# Designing a minibinder for a helical surface of a DUF559 protein

## The site and the starting binder

A surface made of helices asks a binder to do two things at once: cover exposed hydrophobic side chains and accommodate the polar groups between them. On this target, a bacterial DUF559 domain-containing protein, leucine, valine and alanine lie among serine, threonine and several positively charged residues. All structures and outcomes described here are predictions from a model, and none has been checked by experiment.

Target sequence: MSALATRFLSLWKVAGGPELVAEHAFHPTRKWRFDFACKAARCAIELDGGAFLQFGGRHGRGMGMVKDCEKYRAAADLGWRIWRFTTKCITTEAVAMTAQSFRMAIKERKK

Starting binder, 79 residues: MAKLTKEQKKLIRENVIKVIGALDPNAFVKKADFSEEKPTATVVFADPNTSPEHIKEIRKEGNKLLKELIELARFRSAE

Computed backbone of the complex, before any changes:
């Protein structure tokens, strides 16, 4: 597990975020995975650690954008909500608010 | 402001250990000080040849993380 993922999970756990499953396959026929998922909430986390690397950070350009678009559209069609974080976006406030959103989603799904 | 429980401190300490180990397997957390003004993670290194610059950087990251986790635990207690 990367240092970025370890840091995110550390903040998540202390924020009281619900249990997450790493590398969760969500699609019946495609090999897409979420970095982390909470099935009870039907919510997922995507960490974009390479987004700002000049050579490896092609995530938001060209073919990378096309593949991400397809993946996230399919996830939406299957009822998933996705929170995306860059390295710069992994803050105490953002993690706390996202953890709260996951907890509320669990409560809403039990109604 | 809500005080940290023993359970919260244990959880924070465990997670500082995990993150420091992921940053550098040679680095170890000797203790975490939860003092109000200056939370500090004491990090030691198994390799005696570890550069002073690297030691300083890892300790800086550990202290930053400890402060962040304390802040999150306090937000959680206030909810």
């Amino acid at each position: 597990m990367s240092a970025l993922a370890t840091r995110f999970l550390s903040l998540w756990k202390v924020a009281g975020g619900p249990e997450l499953v790493a590398e969760h396959a969500f699609h019946p026929t495609r090999k897409w995975r979420f970095d982390f998922a909470c099935k009870a909430a039907r919510c997922a986390i995507e960490l974009d650690g390479g987004a700002f690397l000049q050579f490896g950070g092609r995530h938001g350009r060209g073919m990378g954008m096309v593949k991400d678009c397809e993946k996230y559209r399919a996830a939406a069609d299957l009822g998933w909500r996705i929170w995306r974080f860059t390295t710069k976006c992994i803050t105490t406030e953002a993690v706390a608010m996202t953890a709260q959103s996951f907890r509320m989603a669990i409560k809403e799904r039990k109604k | 402001m809500a005080k940290l429980t023993k359970e919260q401190k244990k959880l924070i300490r465990e997670n500082v250990i995990k993150v420091i180990g992921a940053l550098d397997p040679n680095a170890f957390v000797k203790k975490a000080d939860f003092s109000e003004e200056k939370p500090t993670a004491t990090v030691v290194f198994a390799d005696p040849n570890t550069s002073p610059e690297h030691i300083k950087e890892i300790r800086k990251e550990g202290n930053k993380l400890l402060k962040e986790l304390i802040e999150l635990a306090r937000f959680r207690s206030a909810e």

The binder meets the site with two helices. Helix 1 runs past the target's Ala3, Thr6, Ser10 and Val14, while helix 2 reaches the target's Arg7, Leu11, Val14, Thr92, Ala96 and Arg103. Every swap is made in the binder, and each design is compared with the parent sequence, the best one found up to that point.

## The two binder helices

The first design changes asparagine 15 to histidine, alanine 22 to leucine and leucine 65 to isoleucine, and is predicted to impair binding severely. In the parent sequence, Asn15 rests on the target's Ser10, Ala22 sits against its Ala3 and Thr6, and Leu65 only grazes the site. No reliable bound arrangement emerges. Two larger side chains on helix 1 may crowd the target, but no single swap can be blamed.

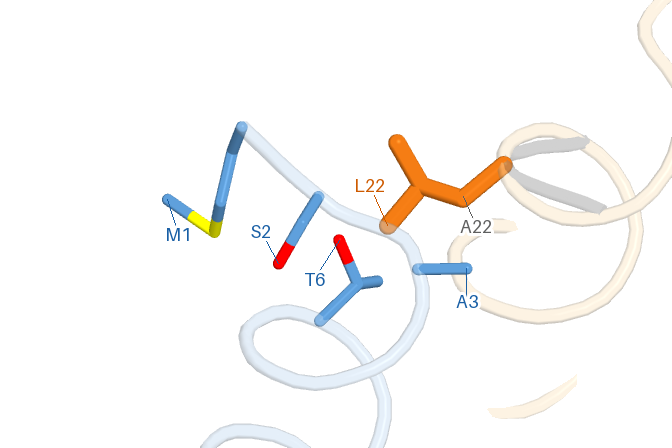
Alanine 22 to leucine, overlaid on the parent's pose near target Ala3 and Thr6, with the old side chain gray, the new one orange and target residues blue. Only one of the repeated predictions is pictured each time, with dashes for its possible hydrogen bonds; the description keeps to bonds found in a majority of the models.

With asparagine 15 to lysine, leucine 23 to glutamate and glutamate 68 to lysine, predicted affinity falls steeply. The complex can no longer be modelled with confidence. The parent's Glu68 forms a salt bridge with the target's Arg7, so lysine would replace attraction with repulsion. The other swaps bring charges near the target's Ser10 and Ala3 and may also contribute.

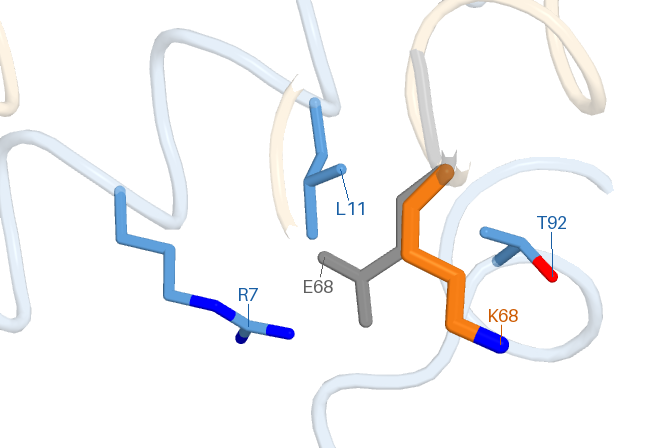
Glutamate 68 to lysine, overlaid on the parent's pose beside target Arg7, Leu11 and Thr92.

A design combining leucine 69 to methionine, leucine 72 to glutamine and arginine 76 to leucine is far inferior by the score. The parent's two leucines together cover the target's Leu11, Val14, Thr92 and Ala96, and its Arg76 lies against the target's Arg103. The variant has no dependable placement. Putting a polar amide on that largely hydrophobic patch is a plausible cost, which removing the like charge at 76 evidently does not offset.

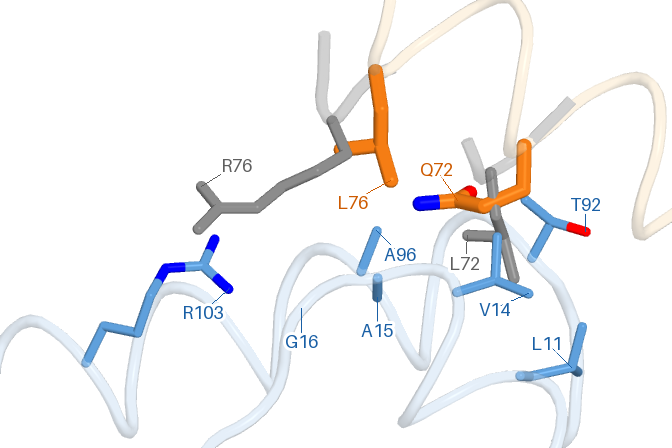
Leucine 72 to glutamine and arginine 76 to leucine, with target Leu11, Val14, Ala96 and Arg103.

Changing alanine 22 to methionine, leucine 72 to isoleucine and alanine 73 to serine is predicted to impair binding. Ile72 keeps leucine's partners and adds the target's Val14, Ala15 and Val95. Met22 trades the target's Ala3 for Ser2, and Ser73, like alanine, hardly reaches the target. The binder's Val19 and Arg76 lose touch with the target's Arg7 and Arg103, respectively. The binder may have shifted, and touching more residues need not mean fitting better.

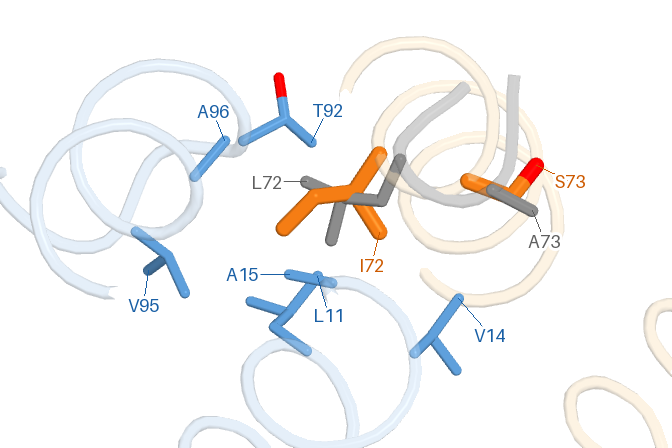
Leucine 72 to isoleucine and alanine 73 to serine, with target Leu11, Val14, Ala15, Thr92, Val95 and Ala96.

## Helix 1 beside the target's Ser10 and Lys13

The single swap of lysine 18 to proline is predicted to improve binding. Lysine places a positive charge close to the target's Lys13, whereas proline is neutral and only brushes the target's Thr6 and Ser10. The binder's Val19 loses contact with target Arg7, but its Asn15 gains a backbone hydrogen bond to target Ser10 and now packs against Lys13 and Val14 as well. Relief of repulsion probably lets the helix settle more closely, and proline's tendency to bend a helix may play a part. This design becomes the parent sequence.

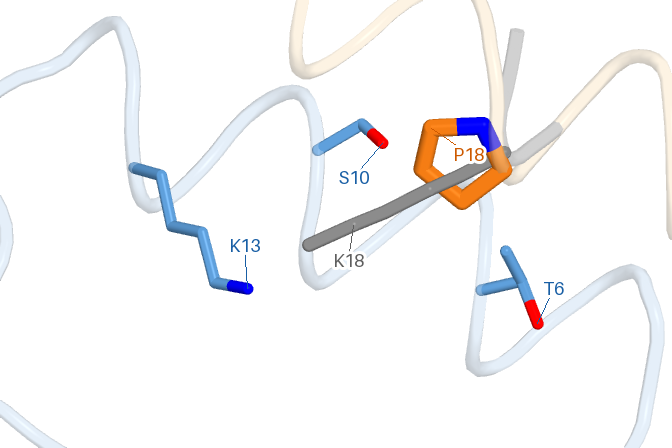
Lysine 18 to proline, near target Thr6, Ser10 and Lys13.

Isoleucine 12 to glutamate, valine 19 to isoleucine and leucine 72 to methionine together make predicted affinity fall sharply. The original residues pack on the target's Val14, its Thr6 and its Leu11–Thr92–Ala96 patch, respectively, and the model cannot place the variant reliably. A carboxylate against valine is the most obvious chemical mismatch, although the two milder swaps are not cleared.

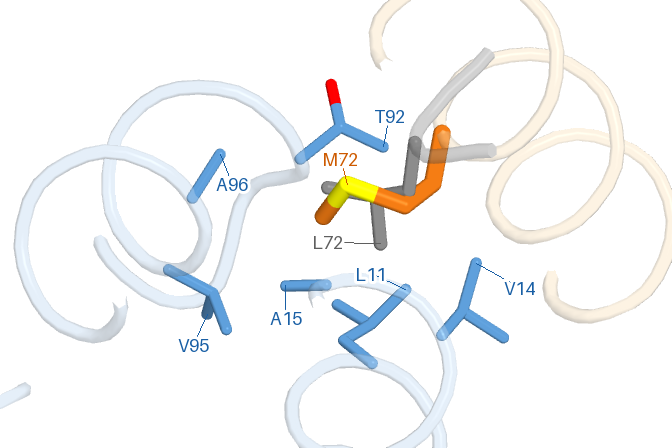
Leucine 72 to methionine, among target Leu11, Val14, Thr92 and Ala96.

The next design carries leucine 11 to phenylalanine, asparagine 15 to alanine and valine 19 to leucine, and is much inferior by the score. Its position on the target is uncertain. Alanine would shorten the side chain that spans the target's Ser10, Lys13 and Val14, while the other swaps add bulk against Val14 and Thr6. Together they may spoil the fit of helix 1.

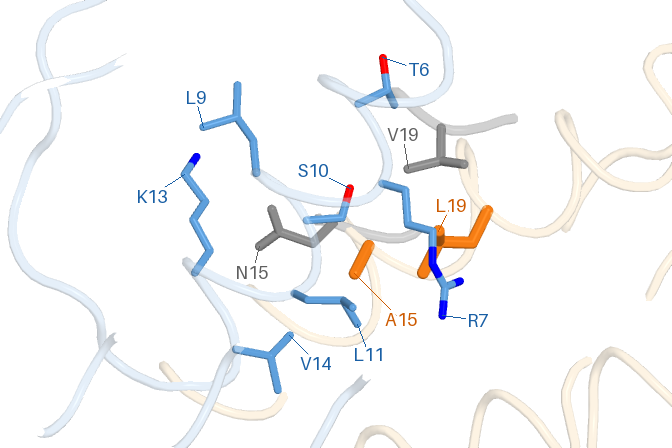
Asparagine 15 to alanine and valine 19 to leucine, facing target Thr6, Ser10, Lys13 and Val14.

## Loops, helix 2 and the edges of the site

Swapping lysine 38 to glycine leaves predicted affinity essentially unchanged. Neither side of the swap involves lasting contact between this loop position and the target, which fits the neutral result. The parent sequence keeps its lysine.

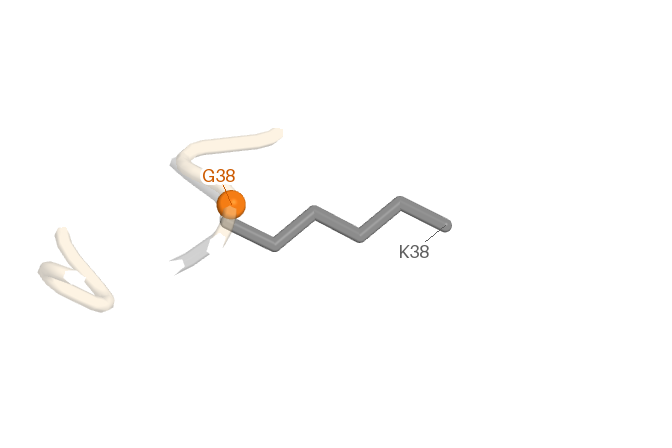
Lysine 38 to glycine, with no target residue near enough to be drawn.

Leucine 69 to tyrosine, glutamate 71 to threonine and alanine 73 to phenylalanine are jointly predicted to impair binding greatly. No trustworthy complex results. Two aromatic rings may be too large for the space near the target's Val14, and threonine may be too short to reproduce Glu71's hydrogen bond to the target's Thr92.

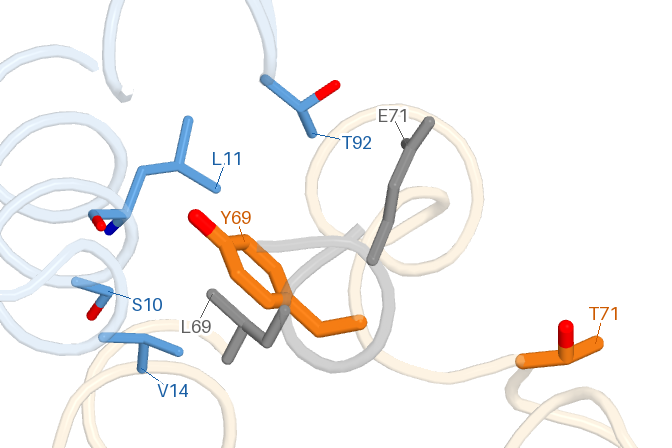
Leucine 69 to tyrosine and glutamate 71 to threonine, overlaid on the parent's pose near target Leu11, Val14 and Thr92.

When the only swap is glutamate 79 to phenylalanine, predicted affinity falls. The terminal glutamate forms a salt bridge with the target's Arg103, while phenylalanine finds no stable partner. The binder's Arg76 also leaves Arg103 and contacts the target's Gly16. The acid therefore seems to tether this end of the binder, perhaps also offsetting the repulsion between the two arginines.

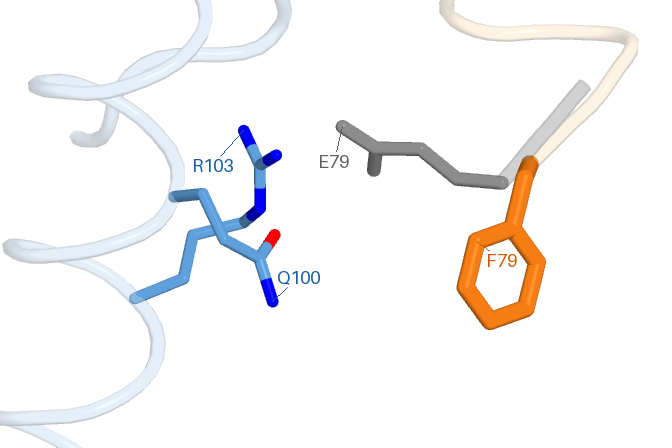
Glutamate 79 to phenylalanine, near target Gln100 and Arg103.

Alanine 22 to leucine, now made alone, is inferior by the score. Leucine touches the same target residues as alanine, Ala3 and Thr6, so the contacts do not explain the loss. A preference for a small side chain would fit both this design and the earlier ones with leucine or methionine here.

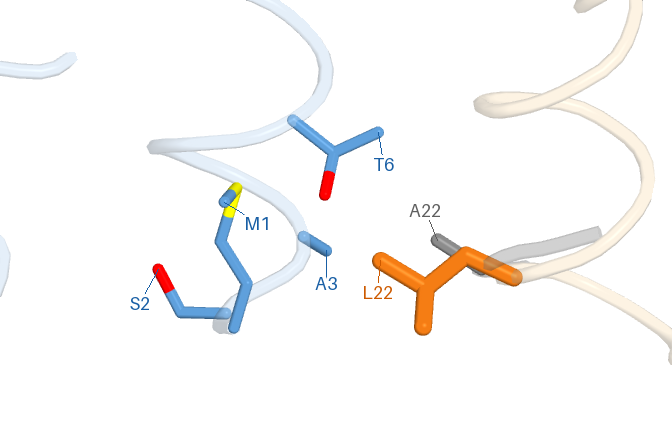
Alanine 22 to leucine, beside target Met1, Ser2, Ala3 and Thr6.

## Around the target's Arg7, Val14 and Thr92

A design with glutamate 68 to methionine, glutamate 71 to tyrosine and phenylalanine 75 to glutamate is about level with the parent sequence by the score. Met68 gives up the salt bridge to the target's Arg7 and packs on its Leu11, Thr91 and Thr92. Tyr71 still lies against target Thr92, without the hydrogen bond, and Glu75 loses phenylalanine's contacts with target Thr92 and Ala96. New packing may compensate for these losses. The swaps are not carried forward.

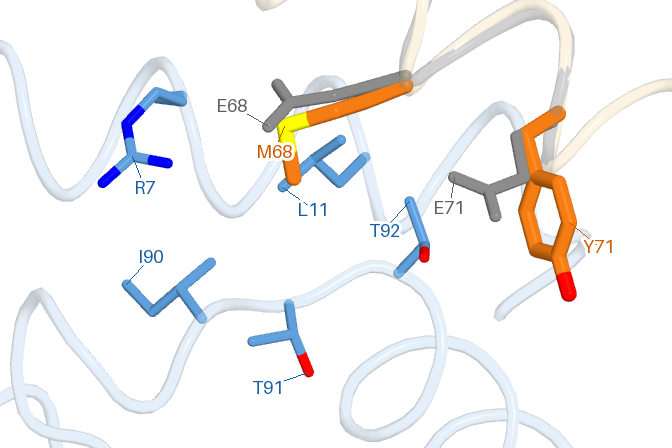
Glutamate 68 to methionine and glutamate 71 to tyrosine, with target Arg7, Leu11, Thr91 and Thr92.

Glutamate 68 to leucine, on its own, is predicted to impair binding heavily. The salt bridge disappears, and leucine makes only glancing contact with the target's Arg7, Leu11 and Thr92. Since the methionine design also lacks the bridge, charge is unlikely to be the whole explanation. Leucine seems to lose the ionic pair without supplying the packing that a longer, more flexible side chain can, though methionine's accompanying swaps may have helped it.

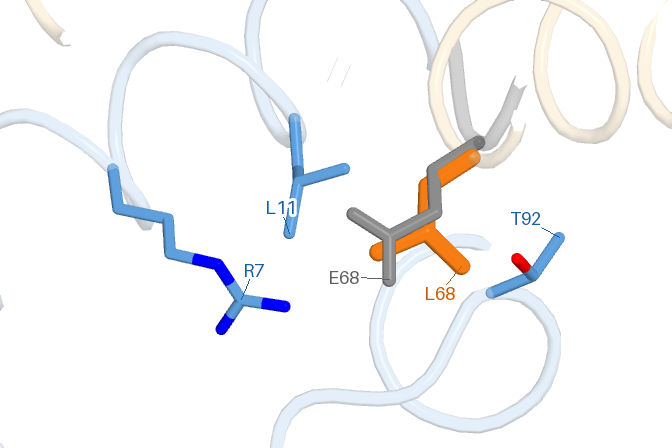
Glutamate 68 to leucine, near target Arg7, Leu11 and Thr92.

Predicted affinity falls a long way with leucine 11 to glutamate, asparagine 15 to glutamine and glutamate 71 to methionine. Gln15 retains asparagine's contacts and adds a hydrogen bond to the target's Ser10. Glu11 reaches the target's Lys13 but also lays a charge against its Val14, and Met71 loses the hydrogen bond to its Thr92. As the tyrosine design manages without that bond, the charge beside valine is a likelier culprit, though it is not isolated.

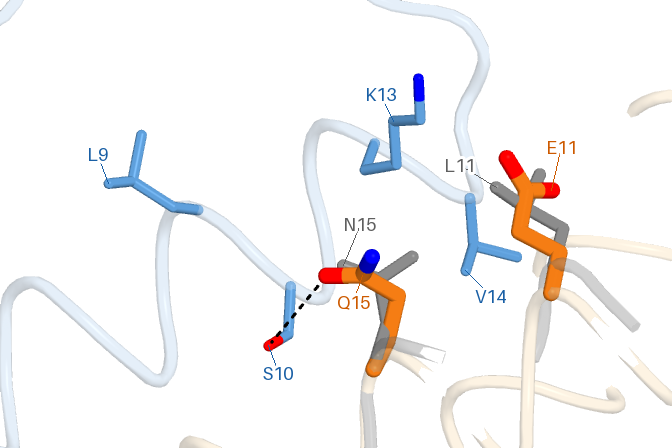
Asparagine 15 to glutamine and leucine 11 to glutamate, with target Ser10, Lys13 and Val14.

The combination of alanine 2 to leucine, lysine 38 to glycine and phenylalanine 75 to methionine is superior by the score. Loop positions 2 and 38 make no persistent target contact before or after. Met75 keeps phenylalanine's packing on the target's Ala96 but not on Thr92. A flexible side chain might sit more easily here, yet the contacts show no clear source of the gain, and only the glycine swap has been tried alone, to no effect. All three swaps enter the parent sequence.

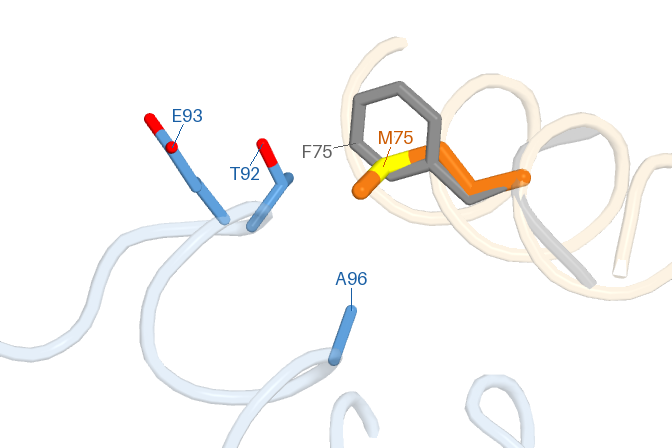
Phenylalanine 75 to methionine, near target Thr92, Glu93 and Ala96.

## From the target's Thr6 across to Arg103

Proline 18 to arginine, leucine 69 to methionine and leucine 72 to tyrosine are together predicted to impair binding drastically. The model settles on no credible complex. Arginine would restore a positive charge near the target's Lys13, while the other swaps reshape both leucines that cover the target's Leu11. Either disturbance could matter.

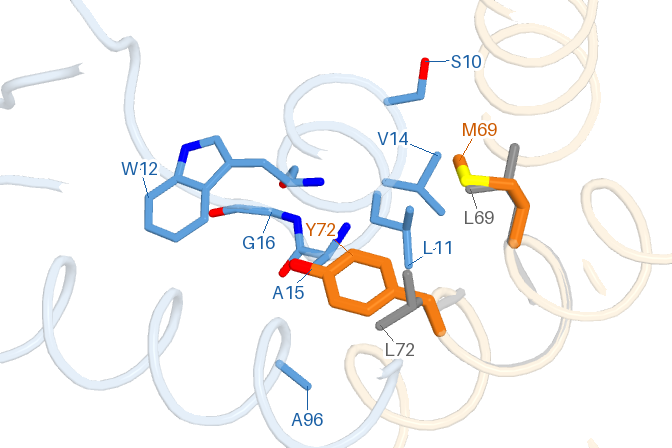
Leucine 72 to tyrosine and leucine 69 to methionine, overlaid on the parent's pose near target Leu11, Val14 and Ala96.

With valine 19 to leucine, glutamate 68 to arginine and arginine 76 to phenylalanine, predicted affinity falls markedly. The binding geometry is unresolved. Arg68 would face the target's Arg7 with a like charge, as lysine would have earlier. The effects of leucine against the target's Thr6 and phenylalanine near its Arg103 cannot be separated from this.

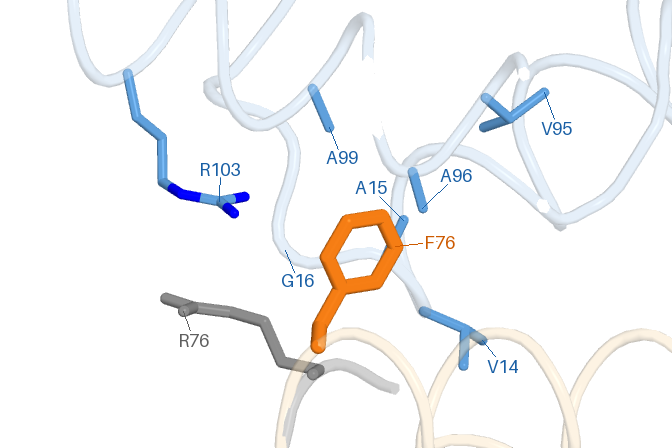
Arginine 76 to phenylalanine, overlaid on the parent's pose near target Gly16, Ala99 and Arg103.

## What the target asks of a binder

The best design overall carries alanine 2 to leucine, lysine 18 to proline, lysine 38 to glycine and phenylalanine 75 to methionine. It is superior to the starting binder by the score, and its interface is modelled with confidence.

Final binder: MLKLTKEQKKLIRENVIPVIGALDPNAFVKKADFSEEGPTATVVFADPNTSPEHIKEIRKEGNKLLKELIELARMRSAE

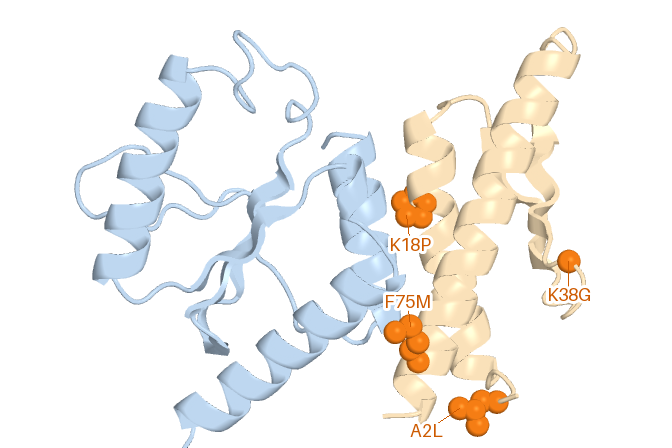
The whole final complex, with the target pale blue, the binder pale orange and the side chains that differ from the start as orange spheres.

The predictions favor an aliphatic centre, with the binder's Leu11, Ile12 and Leu69 on the target's Val14, and its Leu69 and Leu72 on the target's Leu11. Designs that put charged, polar or aromatic residues at these positions all fare poorly, although each contains several swaps. Along helix 1, they favor keeping Asn15 against the target's Ser10 and Val19 against its Thr6, with a small alanine at 22 and proline instead of a positive residue at 18, near the target's Lys13.

Around this centre, the predictions favor glutamates at binder positions 68 and 79, paired with the target's Arg7 and Arg103. Methionine at 68 and tyrosine at 71 are tolerated in one combination, and methionine at 75, over the target's Ala96, belongs to the best design without being shown to cause its gain. The changes to avoid are added bulk at 22, leucine or a positive charge at 68, loss of the acid at 79, and charge against the target's Val14.